Interviewer: The target is a YqcC-like domain-containing protein from Succinivibrionaceae: MHDINKISAILDEIEHELQALEHWGGEKKRPRAQAFLSTAPFCIDTMEFHQWLEYVLVAKMRQMIKEGKPLPSKMLLHTAAQEYWRGNWAKYRKLIGVLRKLDECFK

The starting binder is a nanobody: QLQLVESGGGLVQAGGSLRLSCTASGSARAMGWFRQGPGKEREFVAVIFVSGGLKYYVDSVKGRFTISRDNAKNTLYLQMNSLKSEDTAVYYCAAAPPSSMRFSYWGKGTRVTVSS

The predicted pose of the binder on its target:
Amino acid sequence: MHDINKISAILDEIEHELQALEHWGGEKKRPRAQAFLSTAPFCIDTMEFHQWLEYVLVAKMRQMIKEGKPLPSKMLLHTAAQEYWRGNWAKYRKLIGVLRKLDECFK
Amino acid sequence: QLQLVESGGGLVQAGGSLRLSCTASGSARAMGWFRQGPGKEREFVAVIFVSGGLKYYVDSVKGRFTISRDNAKNTLYLQMNSLKSEDTAVYYCAAAPPSSMRFSYWGKGTRVTVSS
């Protein structure tokens, strides 16, 4: 069983860090519907990683929590985030740390 | 502008093997393979992140396909083993340049036909 309150707080931290990085786009910058049909990991062919975090990860997790649906059994975002932001680690350090915290909720 | 040139496609019998290559004209953050089968949408096959070597595969090719890269030659490979008829497709190389996290450069593709 997952700690829903802890997970929700971490999702809020992700949103906060994306806002601080000026990457949180909101409804106005939401990708077109076709972008969400991607079969690639993190929709790498149709959107940026920070867009995937906002419009796919955070959005789906919040919806699943609201609807009382089962959450994923595994989560491995930290390694991908380190790779996506390699060379920019100082700028993204806090967000990468928050993504690691989320992963740890799904051990 | 990043140029991607695929090679190595051909006709092969089911159960056989083929190795695809893609040479890039410049640096990339990530490179990968997509494919489009007859009458189908383009679909993801595999990706490798250049610096750290992190790899992802679509489930249908796990254990059969291996993505790899020769950094000195700036060349991406896809080793395809235990080929099946459903692997028949045009295979496209794709790349994310160093300035982006998104695949924005695409090759013209190389055709793979798997016969029974």
């Amino acid at each position: 069983m997952h700690d829903i309150n802890k997970i929700s707080a971490i999702l809020d931290e992700i949103e906060h860090e994306l806002q601080a990085l000026e990457h949180w786009g909101g409804e106005k910058k939401r990708p077109r519907a076709q972008a969400f049909l991607s079969t690639a990991p993190f929709c790498i062919d149709t959107m940026e990683f920070h867009q995937w975090l906002e419009y796919v990860l955070v959005a789906k997790m919040r919806q699943m929590i609201k609807e009382g649906k089962p959450l994923p059994s595994k989560m491995l975002l930290h390694t991908a985030a380190q790779e996506y932001w390699r060379g920019n680690w100082a700028k993204y350090r806090k967000l990468i740390g928050v993504l690691r915290k989320l992963d740890e909720c799904f051990k | 502008q990043l140029q991607l040139v695929e090679s190595g496609g051909g006709l092969v019998q089911a159960g056989g093997s083929l190795r695809l290559s893609c040479t890039a004209s410049g640096s990339a953050r990530a490179m990968g393979w997509f494919r489009q089968g007859p009458g189908k949408e383009r679909e993801f096959v595999a990706v490798i992140f250049v610096s750290g070597g992190l790899k992802y595969y679509v489930d249908s090719v796990k254990g059969r396909f291996t993505i790899s890269r020769d950094n000195a030659k700036n060349t991406l490979y896809l080793q395809m083993n235990s080929l099946k008829s459903e692997d028949t497709a045009v295979y496209y190389c794709a790349a994310a340049p160093p300035s982006s996290m998104r695949f924005s450069y695409w090759g013209k593709g190389t055709r793979v036909t798997v016969s029974s």

Where do they meet?

Designer: Target loop residues between Thr39 and Glu48 form one part of the site, and the helical Glu83 and Tyr84, with neighboring Arg86, form the other. Nanobody numbering is sequential, and I label target residues as such. However plausible, the structures and binding effects are all computed, not measured.

Interviewer: What does Phe103Tyr do to the nanobody?

Designer: Computed binding goes down. Both residues rest against target Ile44 and Asp45 and share a main-chain hydrogen bond with that isoleucine, so the contacts don't explain the drop. The added hydroxyl may be costly to bury.

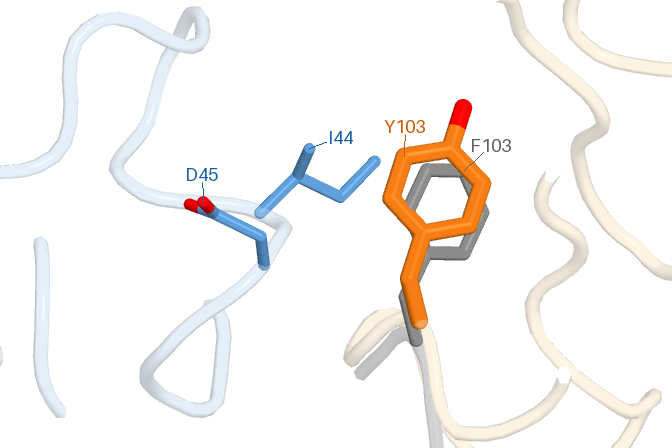
Phe103Tyr beside target Ile44 and Asp45, with the old side chain gray, the new one orange and target residues blue. Only one of the repeated predictions is pictured each time, with dashes for its possible hydrogen bonds; the description keeps to bonds found in a majority of the models.

Interviewer: And Arg102Trp?

Designer: The calculation disfavors it. Arginine lies along target Asp45, Thr46 and Met47, whereas tryptophan reaches only the threonine. Ser51 gains contact with target Arg86, but Met101 and Phe103 lose their backbone hydrogen bonds to the loop, and Trp106 leaves target Asp45. A rigid ring probably displaces its neighbors.

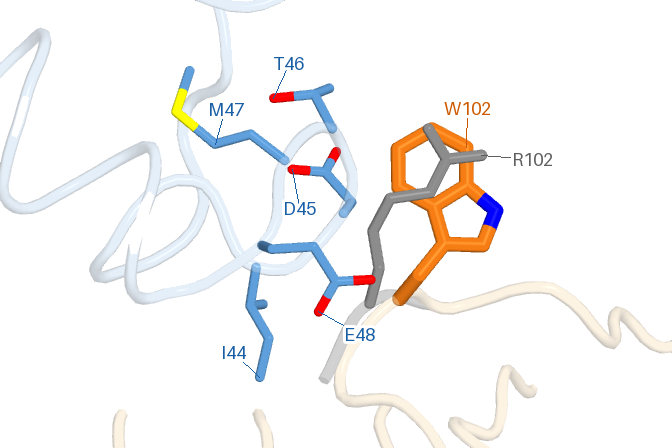
Arg102Trp with target Ile44 through Glu48.

Interviewer: How about Phe49Lys+Arg102Leu?

Designer: It is predicted to be severely damaging, and the mutant cannot be placed reliably. The parent's Phe49 sits against target Ile44, Glu83 and Tyr84. Lysine would bring charge to that largely nonpolar patch, while leucine removes charge beside an acidic loop. Either could be responsible.

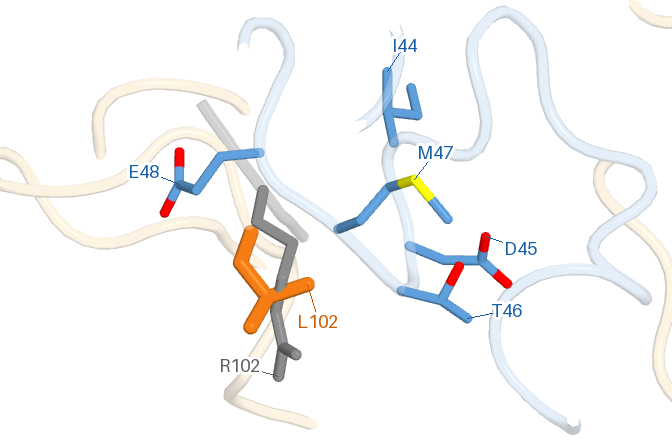
Arg102Leu with target Ile44 through Glu48.

Interviewer: What happens with Gly52Asp+Met101Tyr?

Designer: Computed binding falls sharply, leaving no trustworthy arrangement. In the parent, the Gly52 backbone hydrogen-bonds to target Glu83, and Met101 touches target Tyr84. Aspartate might repel the glutamate, or tyrosine might crowd the interface, but their effects can't be separated.

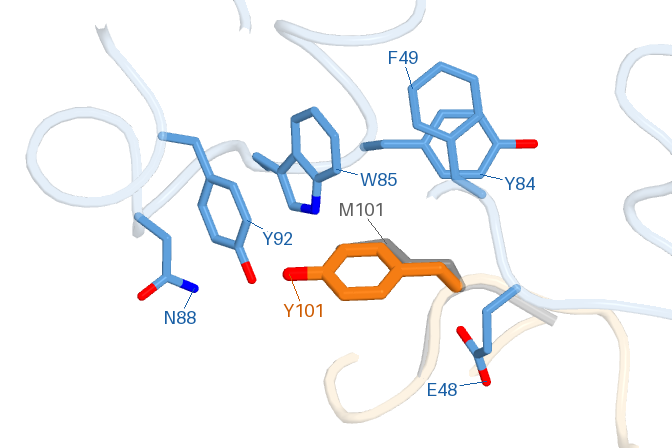
Met101Tyr among target residues including Glu48, Phe49, Tyr84 and Trp85.

Interviewer: And Tyr56Asn+Phe103Trp?

Designer: This pair is expected to reduce affinity greatly, and its binding mode is uncertain. Asparagine removes the ring covering target Pro41 and Phe42, while tryptophan may be too large beside target Ile44 and Asp45. Neither can be blamed alone.

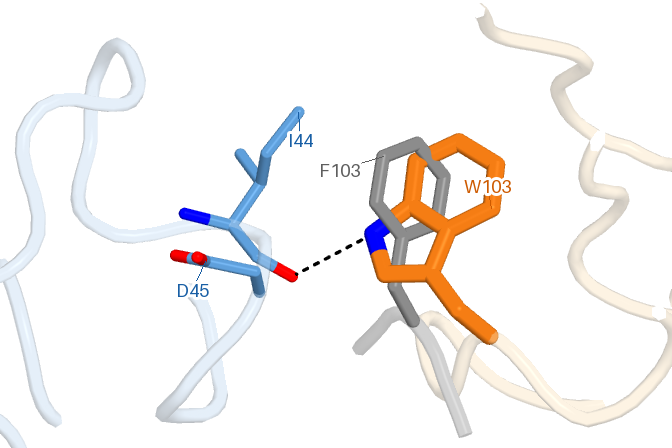
Phe103Trp next to target Ile44 and Asp45.

Interviewer: What about Arg29Lys+Ser51Gly?

Designer: The calculation favors it, so it becomes the parent. Lys29 keeps arginine's hydrogen bond to the backbone of target Arg86 but loses the one to target Tyr84. Position 51 only grazes target Glu83 and Arg86 either way, while Leu54 gains contact with target Ala80. Glycine may let its loop settle, though the pair doesn't isolate that effect.

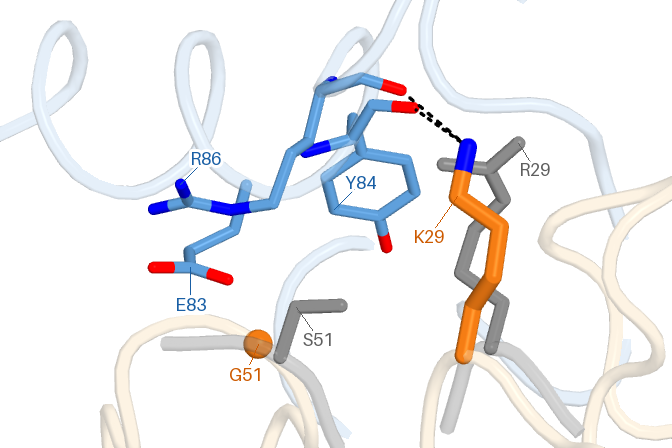
Arg29Lys+Ser51Gly near target Glu83, Tyr84 and Arg86.

Interviewer: How does Phe103Pro fare?

Designer: It is predicted to be damaging. Proline still touches target Asp45 but loses both packing and the main-chain hydrogen bond with target Ile44, plausibly because it lacks an amide hydrogen and constrains the backbone. Lys29, Phe34 and Phe44 also lose contacts.

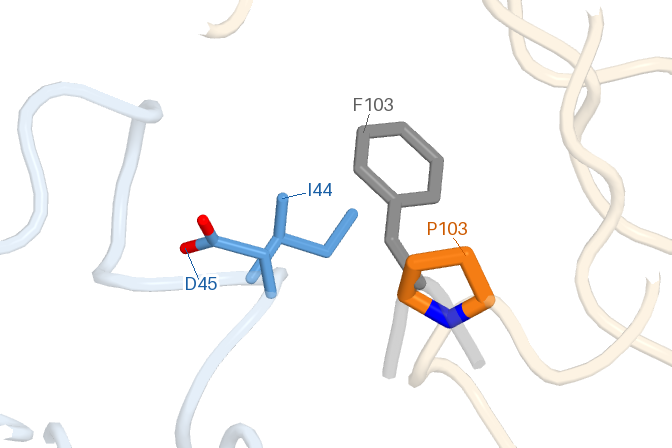
Phe103Pro beside target Ile44 and Asp45.

Interviewer: And Ser100Arg?

Designer: This substitution is expected to enhance affinity and is carried forward. Serine's hydrogen bond to target Glu48 gives way to a salt bridge and packing, so a long, positive side chain seems to suit that acid. Met101 also reaches target Ile44, although Lys29 loses its bond to target Arg86.

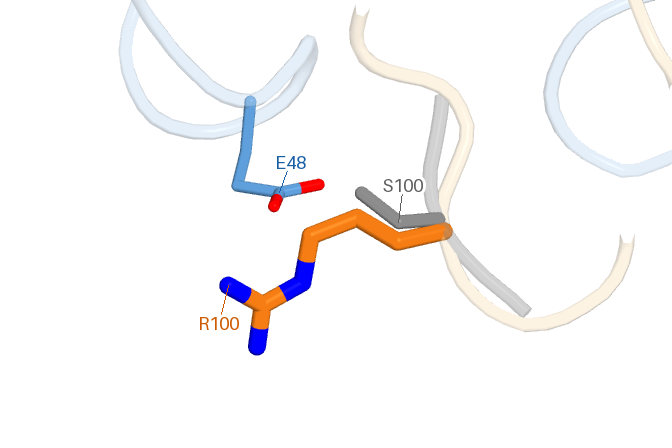
Ser100Arg with target Glu48.

Interviewer: What does Met101Thr do?

Designer: Computed binding goes up, making this mutant the parent. Methionine lies against target Ile44 and Tyr84. Threonine keeps the tyrosine contact, hydrogen-bonds to target Glu48 through both backbone and side chain, and touches target Phe49 while bonding to its backbone. A short hydroxyl-bearing residue apparently satisfies polar groups that methionine leaves unused. Lys29 also engages target Tyr84, and Arg102 reaches target Glu48.

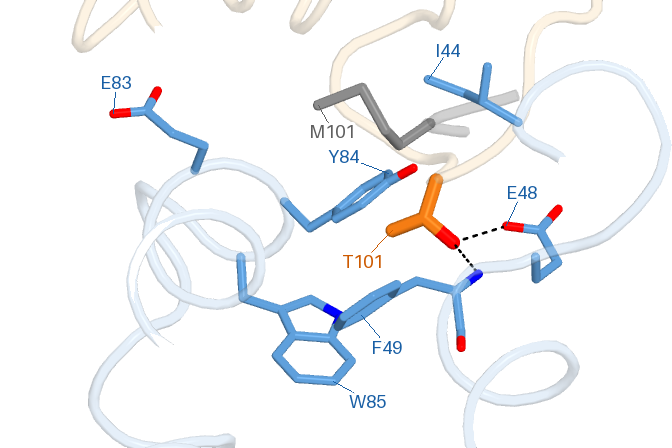
Met101Thr among target residues including Ile44, Glu48, Phe49 and Tyr84.

Interviewer: How about Phe49Leu+Arg102Ser?

Designer: It is disfavored by the calculation. Leucine still meets target Glu83 and Tyr84, while serine gives up target Thr46 and hydrogen-bonds to target Glu48. Val47 picks up target Ile44, but Phe44 loses its backbone bond to target Thr39. The cost could lie in the missing ring, the missing charge or both.

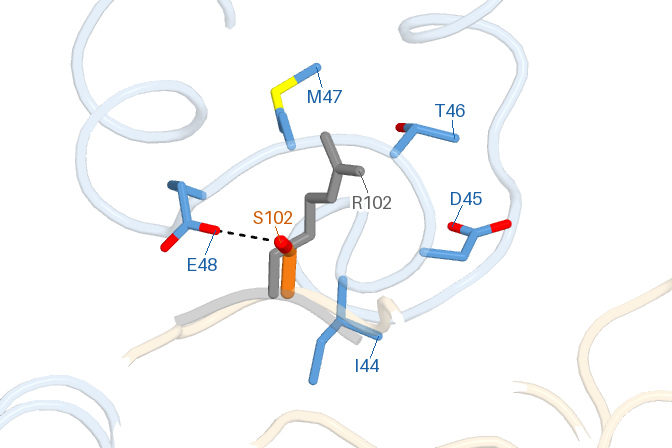
Arg102Ser with target Ile44 through Glu48.

Interviewer: And Tyr56Gly+Arg100Tyr?

Designer: Together they are expected to reduce affinity. Glycine gives up the packing against target Pro41 and Phe42, and Tyr100 touches target Glu48 without arginine's salt bridge. Arg102 gains a backbone bond to that glutamate, while Leu54 leaves target Ala80. Both substitutions remove interactions, so either may contribute.

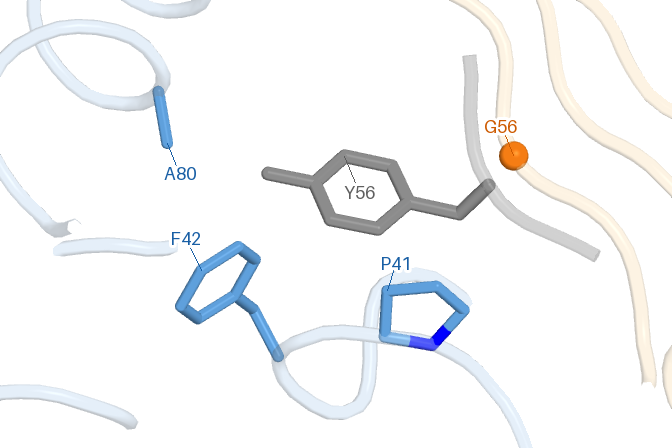
Tyr56Gly near target Pro41, Phe42 and Ala80.

Interviewer: What about Phe49Lys alone?

Designer: Computed binding drops steeply, and no dependable complex emerges. Replacing the ring against target Glu83 and Tyr84 with lysine is enough by itself. Despite the nearby acid, this position seems to need nonpolar surface.

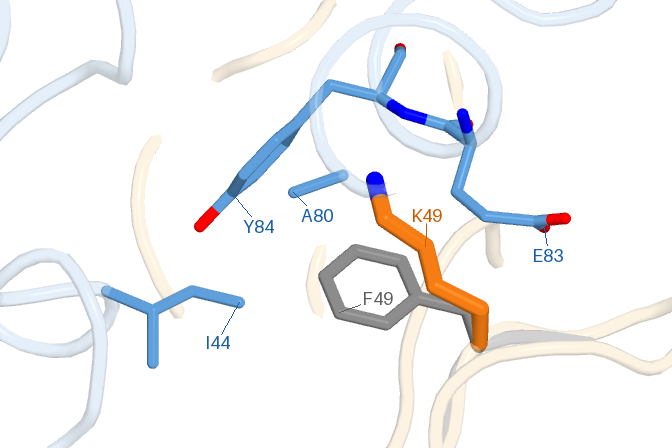
Phe49Lys laid onto the parent's pose, with target Ile44, Ala80, Glu83 and Tyr84.

Interviewer: How does Phe103Leu compare?

Designer: It is predicted to be tolerated, with no clear change, so the parent stays. Leucine preserves the packing against target Ile44 and Asp45 and the main-chain bond. Given the tyrosine and proline mutants, hydrophobicity and a free backbone amide appear to matter more than aromaticity.

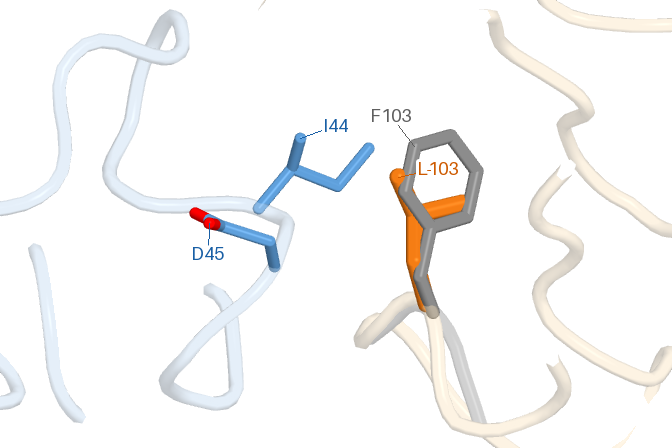
Phe103Leu beside target Ile44 and Asp45.

Interviewer: And Arg102Lys?

Designer: Computed binding holds about level, and arginine is retained. Lysine likewise follows target Thr46, Met47 and Glu48, and adds target Asp45. Either flexible cation seems to fit this acidic loop.

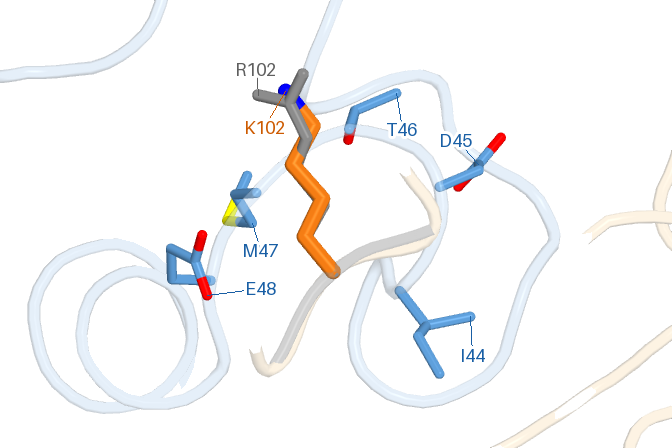
Arg102Lys with target Ile44 through Glu48.

Interviewer: What does Lys29Arg do?

Designer: The calculation has no real preference, so lysine stays. Both residues lean on target Tyr84 and hydrogen-bond to its backbone. That hints that Ser51Gly drove the earlier paired gain, although the parent has since changed.

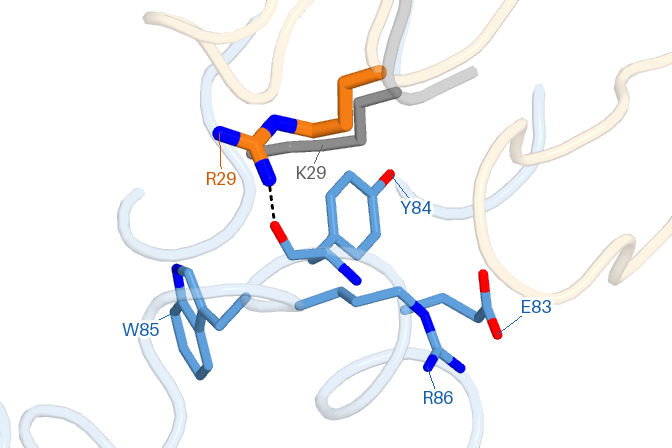
Lys29Arg with target Glu83 through Arg86.

Interviewer: And Phe49Met?

Designer: It is predicted to be damaging, though less so than lysine. Methionine keeps contact with target Glu83 and Tyr84, but Leu54 loses target Ala80. A flexible chain probably fills this space less well than a flat ring.

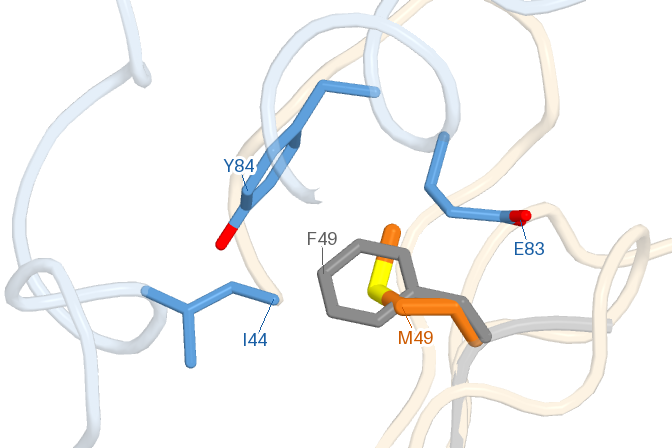
Phe49Met beside target Ile44, Glu83 and Tyr84.

Interviewer: Which design ranks highest overall?

Designer: Arg29Lys+Ser51Gly+Ser100Arg+Met101Thr, which has a confidently modelled interface and is strongly favored over the start by the calculation: QLQLVESGGGLVQAGGSLRLSCTASGSAKAMGWFRQGPGKEREFVAVIFVGGGLKYYVDSVKGRFTISRDNAKNTLYLQMNSLKSEDTAVYYCAAAPPSRTRFSYWGKGTRVTVSS

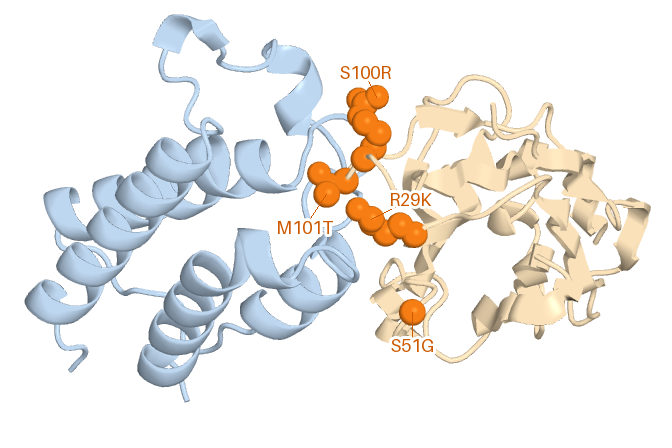
The whole final complex, with the target pale blue, the binder pale orange and side chains that differ from the start as orange spheres.

Interviewer: So what does this target want from a binder?

Designer: The predictions favor arginine at 100 and threonine at 101 around target Glu48, followed by a flexible cation at 102 and phenylalanine or leucine at 103, its backbone bonded to target Ile44. Against the target helix they favor phenylalanine at 49, lysine or arginine at 29, and possibly glycine at 51. Phe34, Phe44 and Tyr56 cover target Thr39 through Phe42, though their individual contributions aren't isolated. The predictions argue against lysine or methionine at 49, tryptophan at 102, and tyrosine or proline at 103.